Mutational analysis of a minibinder against a beta-ketoacyl synthase N-terminal domain-containing protein

The target is a beta-ketoacyl synthase N-terminal domain-containing protein from Pasteurellaceae. The site is a largely hydrophobic surface formed by helices, strands and neighbouring loops, and the binder is a helical protein of 87 residues. All structures and outcomes described here are model predictions, and none has been tested experimentally.

Target sequence: MEVIAEFQVTEQLDDKTLRQRLKELGVDARRLSRFTQLALLGALNLREFVNGESAVYLGSNFNSPSKFYKMFNNLLQEHLPSPLDFMANINNAAVFQIAQSLDLQGAGIFLALEKHEMAKLFDLAELDLAPNQTALIGWVFEHPQQHQQDESCWWVVRGL

Starting binder sequence: SILEEAEAVMKRLRAVIAKIEKDPKDKDLKEFARLMIELVKLLQIMKAQNPEMFKEFVKDNKDDLKKVQKVFKEHMDSDAFKEVFSQ

The two are predicted to dock like this:
Amino acid sequence: MEVIAEFQVTEQLDDKTLRQRLKELGVDARRLSRFTQLALLGALNLREFVNGESAVYLGSNFNSPSKFYKMFNNLLQEHLPSPLDFMANINNAAVFQIAQSLDLQGAGIFLALEKHEMAKLFDLAELDLAPNQTALIGWVFEHPQQHQQDESCWWVVRGL
Amino acid sequence: SILEEAEAVMKRLRAVIAKIEKDPKDKDLKEFARLMIELVKLLQIMKAQNPEMFKEFVKDNKDDLKKVQKVFKEHMDSDAFKEVFSQ
């Protein structure tokens, strides 16, 4: 597996500026969480390196007990056919929005982990990707109080 | 194996839940929260790598997982959970 591109959001963006940047990229972000907007801003800057078969792997830490509880419950829900299940097991709203915005049909995976554990997400992609299949791998962090500490770091990888 | 790791975490969760149900001390609530984080990490990887193993794990541990959900919800606003999730 090789890294073929990368992008990092380096500017401190307030909510208004973030929405405007996404509007310029063709996304109406008014009803999206800030976390999802940060994820989209990073991932959409790499659109030229992905295609309809590409996968998405997104990592972020645990934000709060309430968000963790919702994530845990969603992980355990029974597998019944639904339109969202066609999106290759999308577990996170940000992953879903990226797949929709880029018209991606590959696997969509969110892992809750610490930043220093991102190697686990790269290892998962290496096991899953077919030869020449591309994937977005991202680290997104929305700081609870200080937007200047927000992160959106992205890579495009290709299976060998 | 990831299945053995998840089963070991479930065993530790059962033990700490028994303590919490008797007397919810701060140290036990923190241990529970850390074990929950570890369980979710393992289950996410299990589901991604081997969906059939994930389905079987959830089926085999259904009652325990419901108990874990209940205990987590009961203590979700605790200072212990806030500390663990704040990094």
């Amino acid at each position: 597996m090789e890294v073929i591109a990368e992008f990092q959001v380096t500017e401190q963006l307030d909510d208004k500026t973030l929405r405007q940047r996404l509007k310029e990229l063709g996304v109406d972000a008014r009803r999206l969480s800030r976390f999802t907007q940060l994820a989209l801003l990073g991932a959409l800057n790499l659109r030229e390196f992905v295609n309809g078969e590409s996968a998405v792997y997104l990592g972020s830490n645990f934000n709060s007990p309430s968000k963790f509880y919702k994530m845990f419950n969603n992980l355990l829900q029974e597998h019944l056919p639904s339109p969202l299940d066609f999106m290759a097991n999308i577990n996170n709203a940000a992953v879903f929005q990226i797949a929709q915005s880029l018209d991606l049909q590959g696997a969509g995976i969110f892992l809750a982990l610490e930043k220093h554990e991102m190697a686990k997400l790269f290892d998962l992609a290496e096991l899953d990707l077919a030869p020449n299949q591309t994937a977005l791998i991202g680290w997104v962090f929305e700081h609870p109080q200080q937007h200047q500490q927000d992160e959106s770091c992205w890579w495009v990888v290709r299976g060998l | 194996s990831i299945l053995e790791e998840a089963e070991a975490v479930m065993k530790r969760l059962r033990a700490v839940i028994a303590k919490i149900e008797k007397d919810p001390k701060d140290k036990d609530l923190k241990e529970f929260a850390r074990l929950m984080i570890e369980l979710v990490k393992l289950l996410q990887i299990m589901k991604a790598q081997n969906p059939e193993m994930f389905k079987e794990f959830v089926k085999d541990n259904k009652d325990d997982l419901k108990k874990v959900q209940k205990v987590f919800k009961e203590h979700m606003d605790s200072d212990a959970f806030k500390e663990v999730f704040s990094q």

The starting design, which serves as the first lead, lays helices 2, 3 and 4 across target Phe62, Pro65, Phe68, Tyr69, Phe72, Leu75 and Leu76. Helix 2 also reaches target Leu111, Ala112, Glu117 and Leu124. All mutations are in the binder.

The first variant combines Ala48Leu and Val58Lys, and can be thought of as a predicted upgrade to binding. In helix 2, Ala48 touches target Leu124, whereas the longer leucine reaches strand residues Ile109 and Leu111. In helix 3, Val58 only grazes target Leu76, while lysine lies against it and hydrogen-bonds to the backbone of Leu76 and Gln77. Its amine suits the carbonyls exposed where a helix ends. Either mutation could account for the gain, and both enter the current lead.

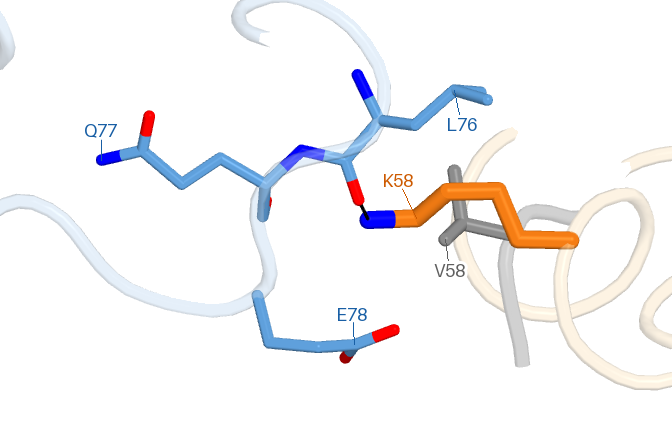
Val58Lys beside target Leu76, Gln77 and Glu78, with the old side chain in gray, the new one in orange and target residues in blue. Only one of the repeated predictions is pictured each time, with dashes for its possible hydrogen bonds; the text counts only contacts that most of the models share.

Lys41Asp with Gln69Lys leaves the design a weaker binder in the model. Lys41, in helix 2, rests against target Phe62 and forms salt bridges with Glu114 and Glu117. Aspartate gives these up for contact with target Leu111 and Ala112, including a hydrogen bond to the Ala112 backbone, and binder Ile37 and Val40 also lose Phe62. In helix 3, Lys69 keeps the glutamine's contacts with target Phe72 and Leu76 and its hydrogen bond to Asn73. Charge reversal beside the glutamates is therefore the likelier cause. Neither mutation is kept.

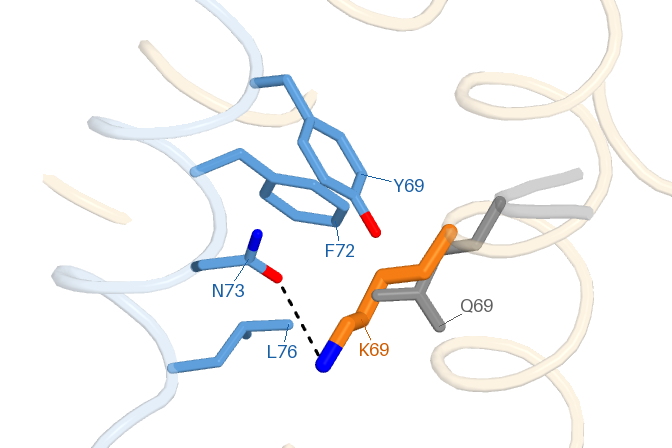
Gln69Lys with target Tyr69, Phe72, Asn73 and Leu76.

The predicted effect of Gln44Val with Leu65Tyr on affinity is strongly detrimental. Gln44, in helix 2, lies against target Leu75, Leu111 and Ala112 and hydrogen-bonds to the Ala112 backbone. Valine touches target Leu75, Met87 and Leu111, but its side chain cannot make that bond. Tyr65, in helix 3, contacts target Leu76 as leucine does, while binder Val40 and Lys41 lose target Phe62. The missing polar anchor is a plausible explanation, although the bulkier tyrosine may contribute. The lead is unchanged.

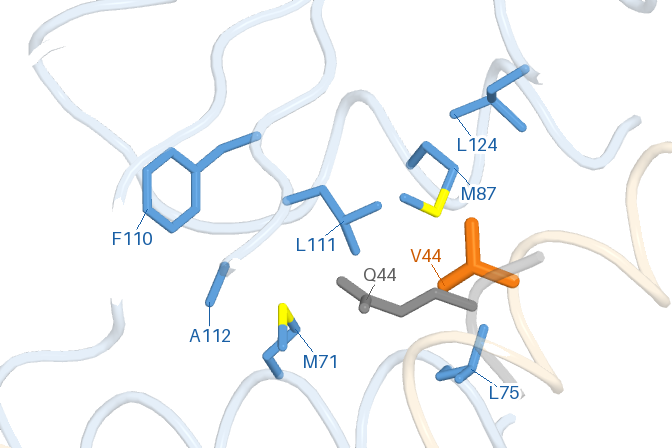
Gln44Val among target Met71, Leu75, Met87, Phe110, Leu111, Ala112 and Leu124.

Against the current lead, Val40Phe with Met76Gln likely wins on predicted binding. Val40, in helix 2, contacts target Phe62, Phe68 and Phe72. Phenylalanine retains these and extends to Met71, Leu75 and Ala112, apparently filling a hydrophobic hollow that valine leaves partly empty. Binder Lys47 also gains a hydrogen bond to the backbone of target Leu75, though Lys58 loses its bond to Gln77. In the loop after helix 3, Gln76 only brushes target Pro65, Ser66 and Tyr69, which methionine contacts more fully. The aromatic ring is thus the more probable source of the gain, and both mutations are carried forward.

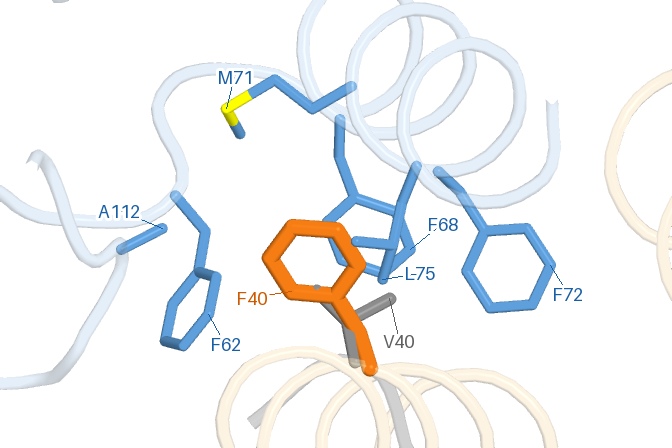
Val40Phe among target Phe62, Phe68, Met71, Phe72, Leu75 and Ala112.

The next variant, Ile37Glu with Leu39Arg, amounts to a large predicted downgrade to binding. In the lead, these helix 2 residues cover aromatic side chains of the target: Ile37 meets Phe62 and Phe68, and Leu39 meets Phe72. The variant adopts a different pose, in which Glu37 has no stable partner and Arg39 forms a salt bridge with target Asp128. Burying charges against phenylalanines is costly, which probably explains the displacement. Both mutations are discarded.

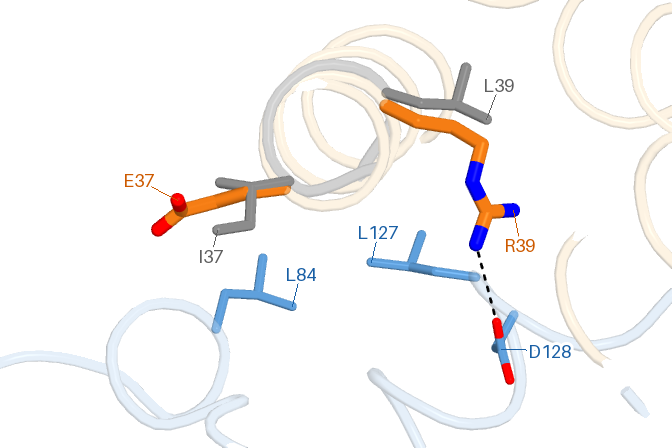
Ile37Glu and Leu39Arg with target Leu84, Leu127 and Asp128, the old binder being superimposed on the new pose.

Phe81Leu with Lys82Gln is expected to leave the binder weaker. Both positions lie in helix 4, near target Pro65. Phe81 sits against the proline and leucine scarcely reaches it, whereas Gln82 makes closer contact than the lysine it replaces. Elsewhere, binder Lys41 loses target Phe62, and Leu48 loses target Ile109. Aromatic faces pair well with proline rings, so glutamine may be an inadequate substitute for that contact. The lead stands.

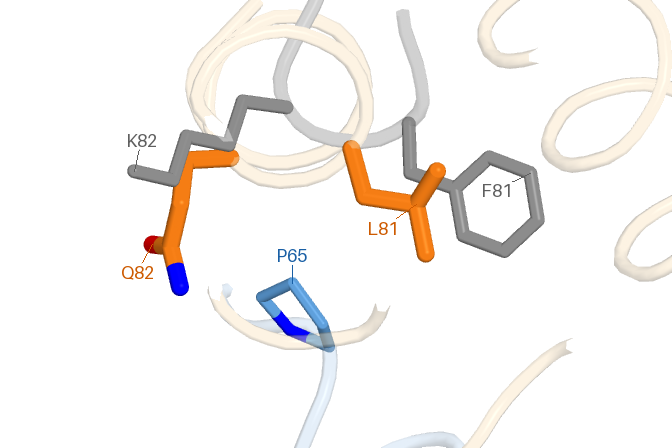
Phe81Leu and Lys82Gln beside target Pro65.

For Gln49Arg with Leu65Arg, essentially no effect on affinity is predicted. Position 49, in helix 2, is peripheral: glutamine skims target Leu124 and Leu127, and arginine skims only Leu127. Arg65 preserves the leucine's contact with target Leu76, presumably through the aliphatic part of its side chain. These edge positions appear to tolerate a long, charged residue, but the variant offers no advantage and is not adopted.

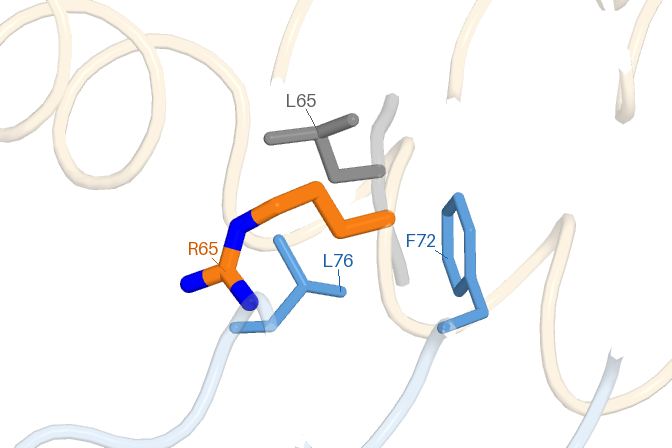
Leu65Arg beside target Phe72 and Leu76.

Ile45Phe with Gln69Arg likely beats the current lead on computed binding. Ile45, in helix 2, touches target Leu111, and phenylalanine adds Leu113 and Lys120, whose long hydrocarbon stem can support a ring. Arg69 stays against target Phe72 and Leu76 but lacks the glutamine's hydrogen bond to Asn73. Binder Gln44 gains target Leu75, while Leu48 loses Ile109. The wider coverage at position 45 is the more evident explanation, although it is not tested alone. Both mutations join the lead.

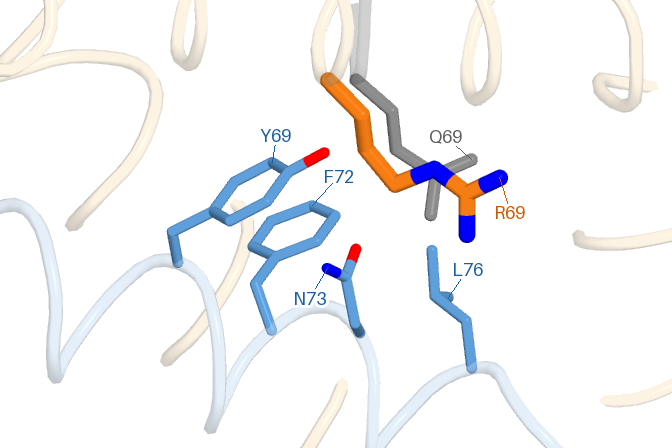
Gln69Arg with target Tyr69, Phe72, Asn73 and Leu76.

Lys55Ala with Phe85Leu is best read as a downgrade to modelled binding. Position 55, in helix 3, makes no persistent target contact with either side chain. Phe85, in helix 4, spans target Phe62, Ser64, Pro65 and Phe68, and the smaller leucine no longer reaches Phe62. Binder Arg69 also loses target Leu76. The loss of aromatic contact at position 85 seems the likelier cause, and the pair is dropped.

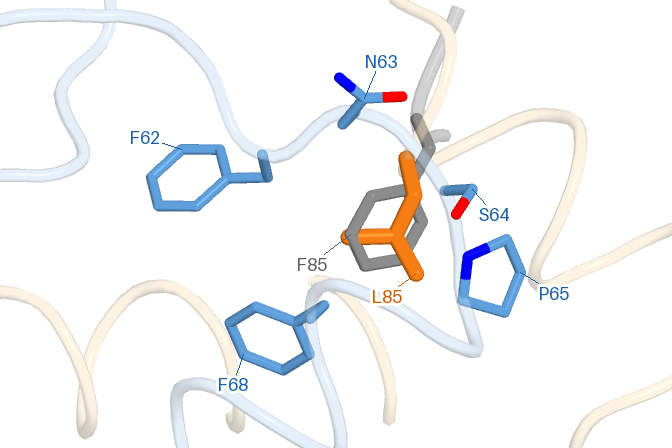
Phe85Leu with target Phe62, Asn63, Ser64, Pro65 and Phe68.

Leu48Ile with Lys82Tyr leaves the design a weaker predicted binder. Ile48 keeps the leucine's contact with target Leu111 and adds Leu124, while Tyr82, like lysine, only grazes target Pro65. Binder Arg69 again loses target Leu76. The contacts at the mutated positions do not explain the result. Neither mutation is retained.

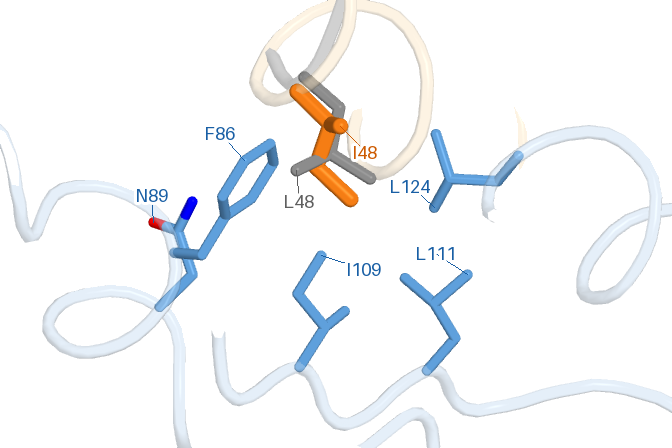
Leu48Ile among target Phe86, Asn89, Ile109, Leu111 and Leu124.

The expected effect of Lys55Glu with Lys73Pro on affinity is detrimental. Lys55 has no regular partner, but glutamate places a negative charge near target Glu78. Pro73 still touches target Tyr69, as lysine does, yet proline lacks the backbone amide hydrogen that a helix needs and may distort helix 3. Binder Lys41 also loses contact with target Phe62 and Glu117. Repulsion, distortion or both could be responsible, and the lead is unchanged.

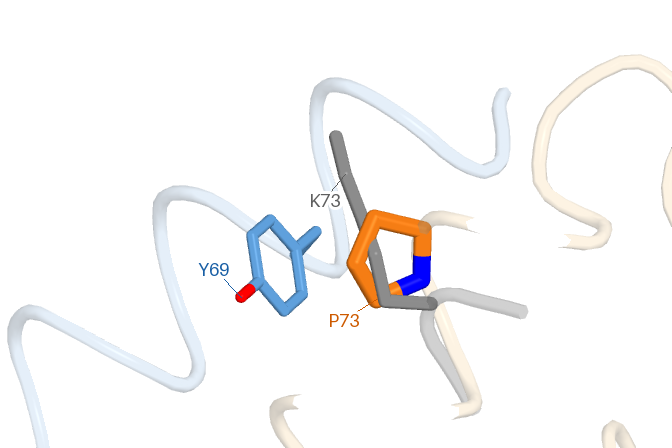
Lys73Pro beside target Tyr69.

Against the current lead, Leu48Ala with Gln76Arg likely loses on predicted binding. Restoring alanine at position 48 trades target Leu111 for Leu124, and binder Lys47 loses its hydrogen bond to the Leu75 backbone. Arg76 keeps the glutamine's contact with target Ser66 and adds Pro65. Together with the first variant, this suggests that leucine suits position 48, although it is never changed alone. The variant is set aside.

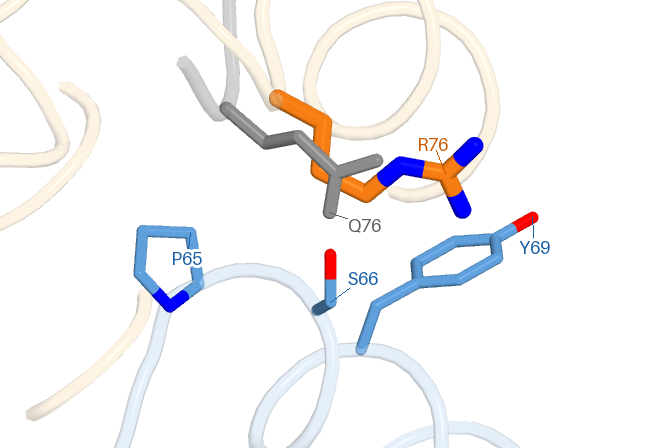
Gln76Arg with target Pro65, Ser66 and Tyr69.

Lys62Ala with Arg69Met can be regarded as neutral for predicted binding. Binder position 62, in helix 3, has no lasting target contact before or after. Met69 retains target Phe72 and Leu76 and adds Tyr69 and Asn73, while binder Met36 loses target Phe68. Position 69 therefore seems not to need a charge, provided a long side chain covers this surface. The lead keeps Lys62 and Arg69.

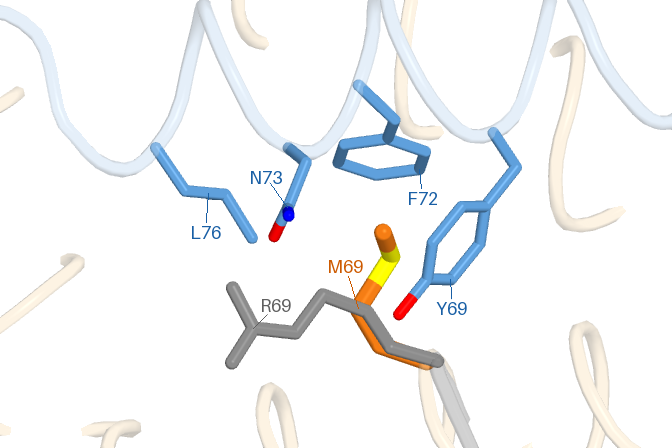
Arg69Met with target Tyr69, Phe72, Asn73 and Leu76.

Lys47Asp with Lys58Asn leaves the binder weaker, according to the prediction. Lys47, in helix 2, hydrogen-bonds to the backbone of target Leu75, and Lys58 to that of Leu76. The shorter replacements lose both bonds and make only glancing contact, and binder Gln44 loses target Leu75. The carbonyls at this helix end probably call for long, positively charged donors, and aspartate offers neither the reach nor the charge. Both lysines are retained.

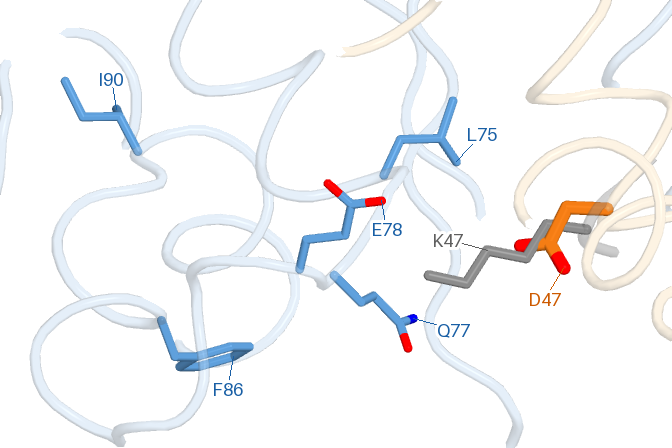
Lys47Asp with target Leu75, Gln77, Glu78, Phe86 and Ile90.

The computed effect of Phe40Ala with Phe81Ile on affinity is strongly detrimental. Alanine keeps target Phe68 and Phe72 but gives up Phe62, Met71, Leu75 and Ala112. Binder Ile37 and Lys41 also lose target Phe62, and Lys41 loses contact with Glu117. Ile81 still meets target Pro65, so the emptied hollow at position 40 is the probable main cause, consistent with the earlier gain on introducing phenylalanine there. The pair is rejected.

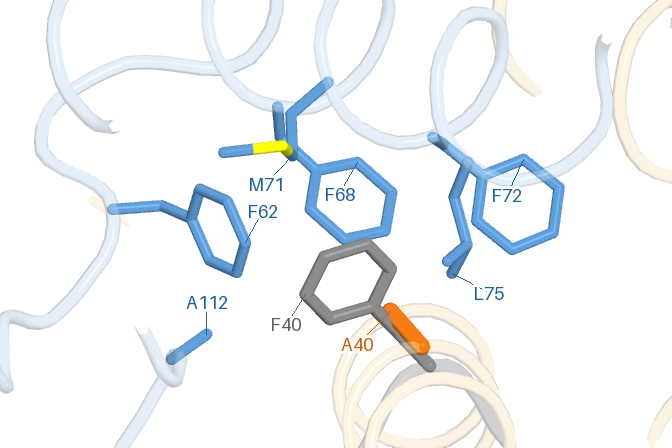
Phe40Ala among target Phe62, Phe68, Met71, Phe72, Leu75 and Ala112.

The best design overall carries Val40Phe, Ile45Phe, Ala48Leu, Val58Lys, Gln69Arg and Met76Gln. It is predicted to bind far better than the starting design, and its interface is modelled with confidence.

Final binder sequence: SILEEAEAVMKRLRAVIAKIEKDPKDKDLKEFARLMIELFKLLQFMKLQNPEMFKEFKKDNKDDLKKVRKVFKEHQDSDAFKEVFSQ

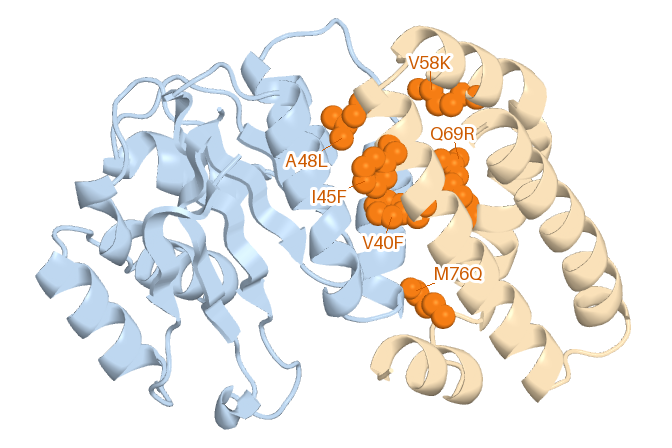
The final complex, with the target in pale blue, the binder in pale orange and side chains that differ from the start as orange spheres.

Because the mutations come in pairs, preferences at single positions are inferences. The predictions favor a hydrophobic helix 2, with phenylalanine at position 40 filling the hollow beside target Phe62, Phe68 and Phe72, flanked by Met36, Ile37 and Leu39. Binder Phe45 and Leu48 extend this surface over target Leu111, and aromatic residues at binder positions 72, 81 and 85 cover the region around target Pro65. The favored polar contacts are binder Lys41 with target Glu117, Gln44 with the Ala112 backbone, and Lys47 and Lys58 with the backbone of Leu75 and Leu76. Binder positions 49, 62, 65 and 69 tolerate some variation, though tyrosine at 65 and lysine at 69 appear only in variants predicted to be weaker. The predictions argue against charges at binder positions 37 and 39, acidic residues at 41, 47 or 55, proline in helix 3, and smaller side chains in place of the interface phenylalanines or Gln44.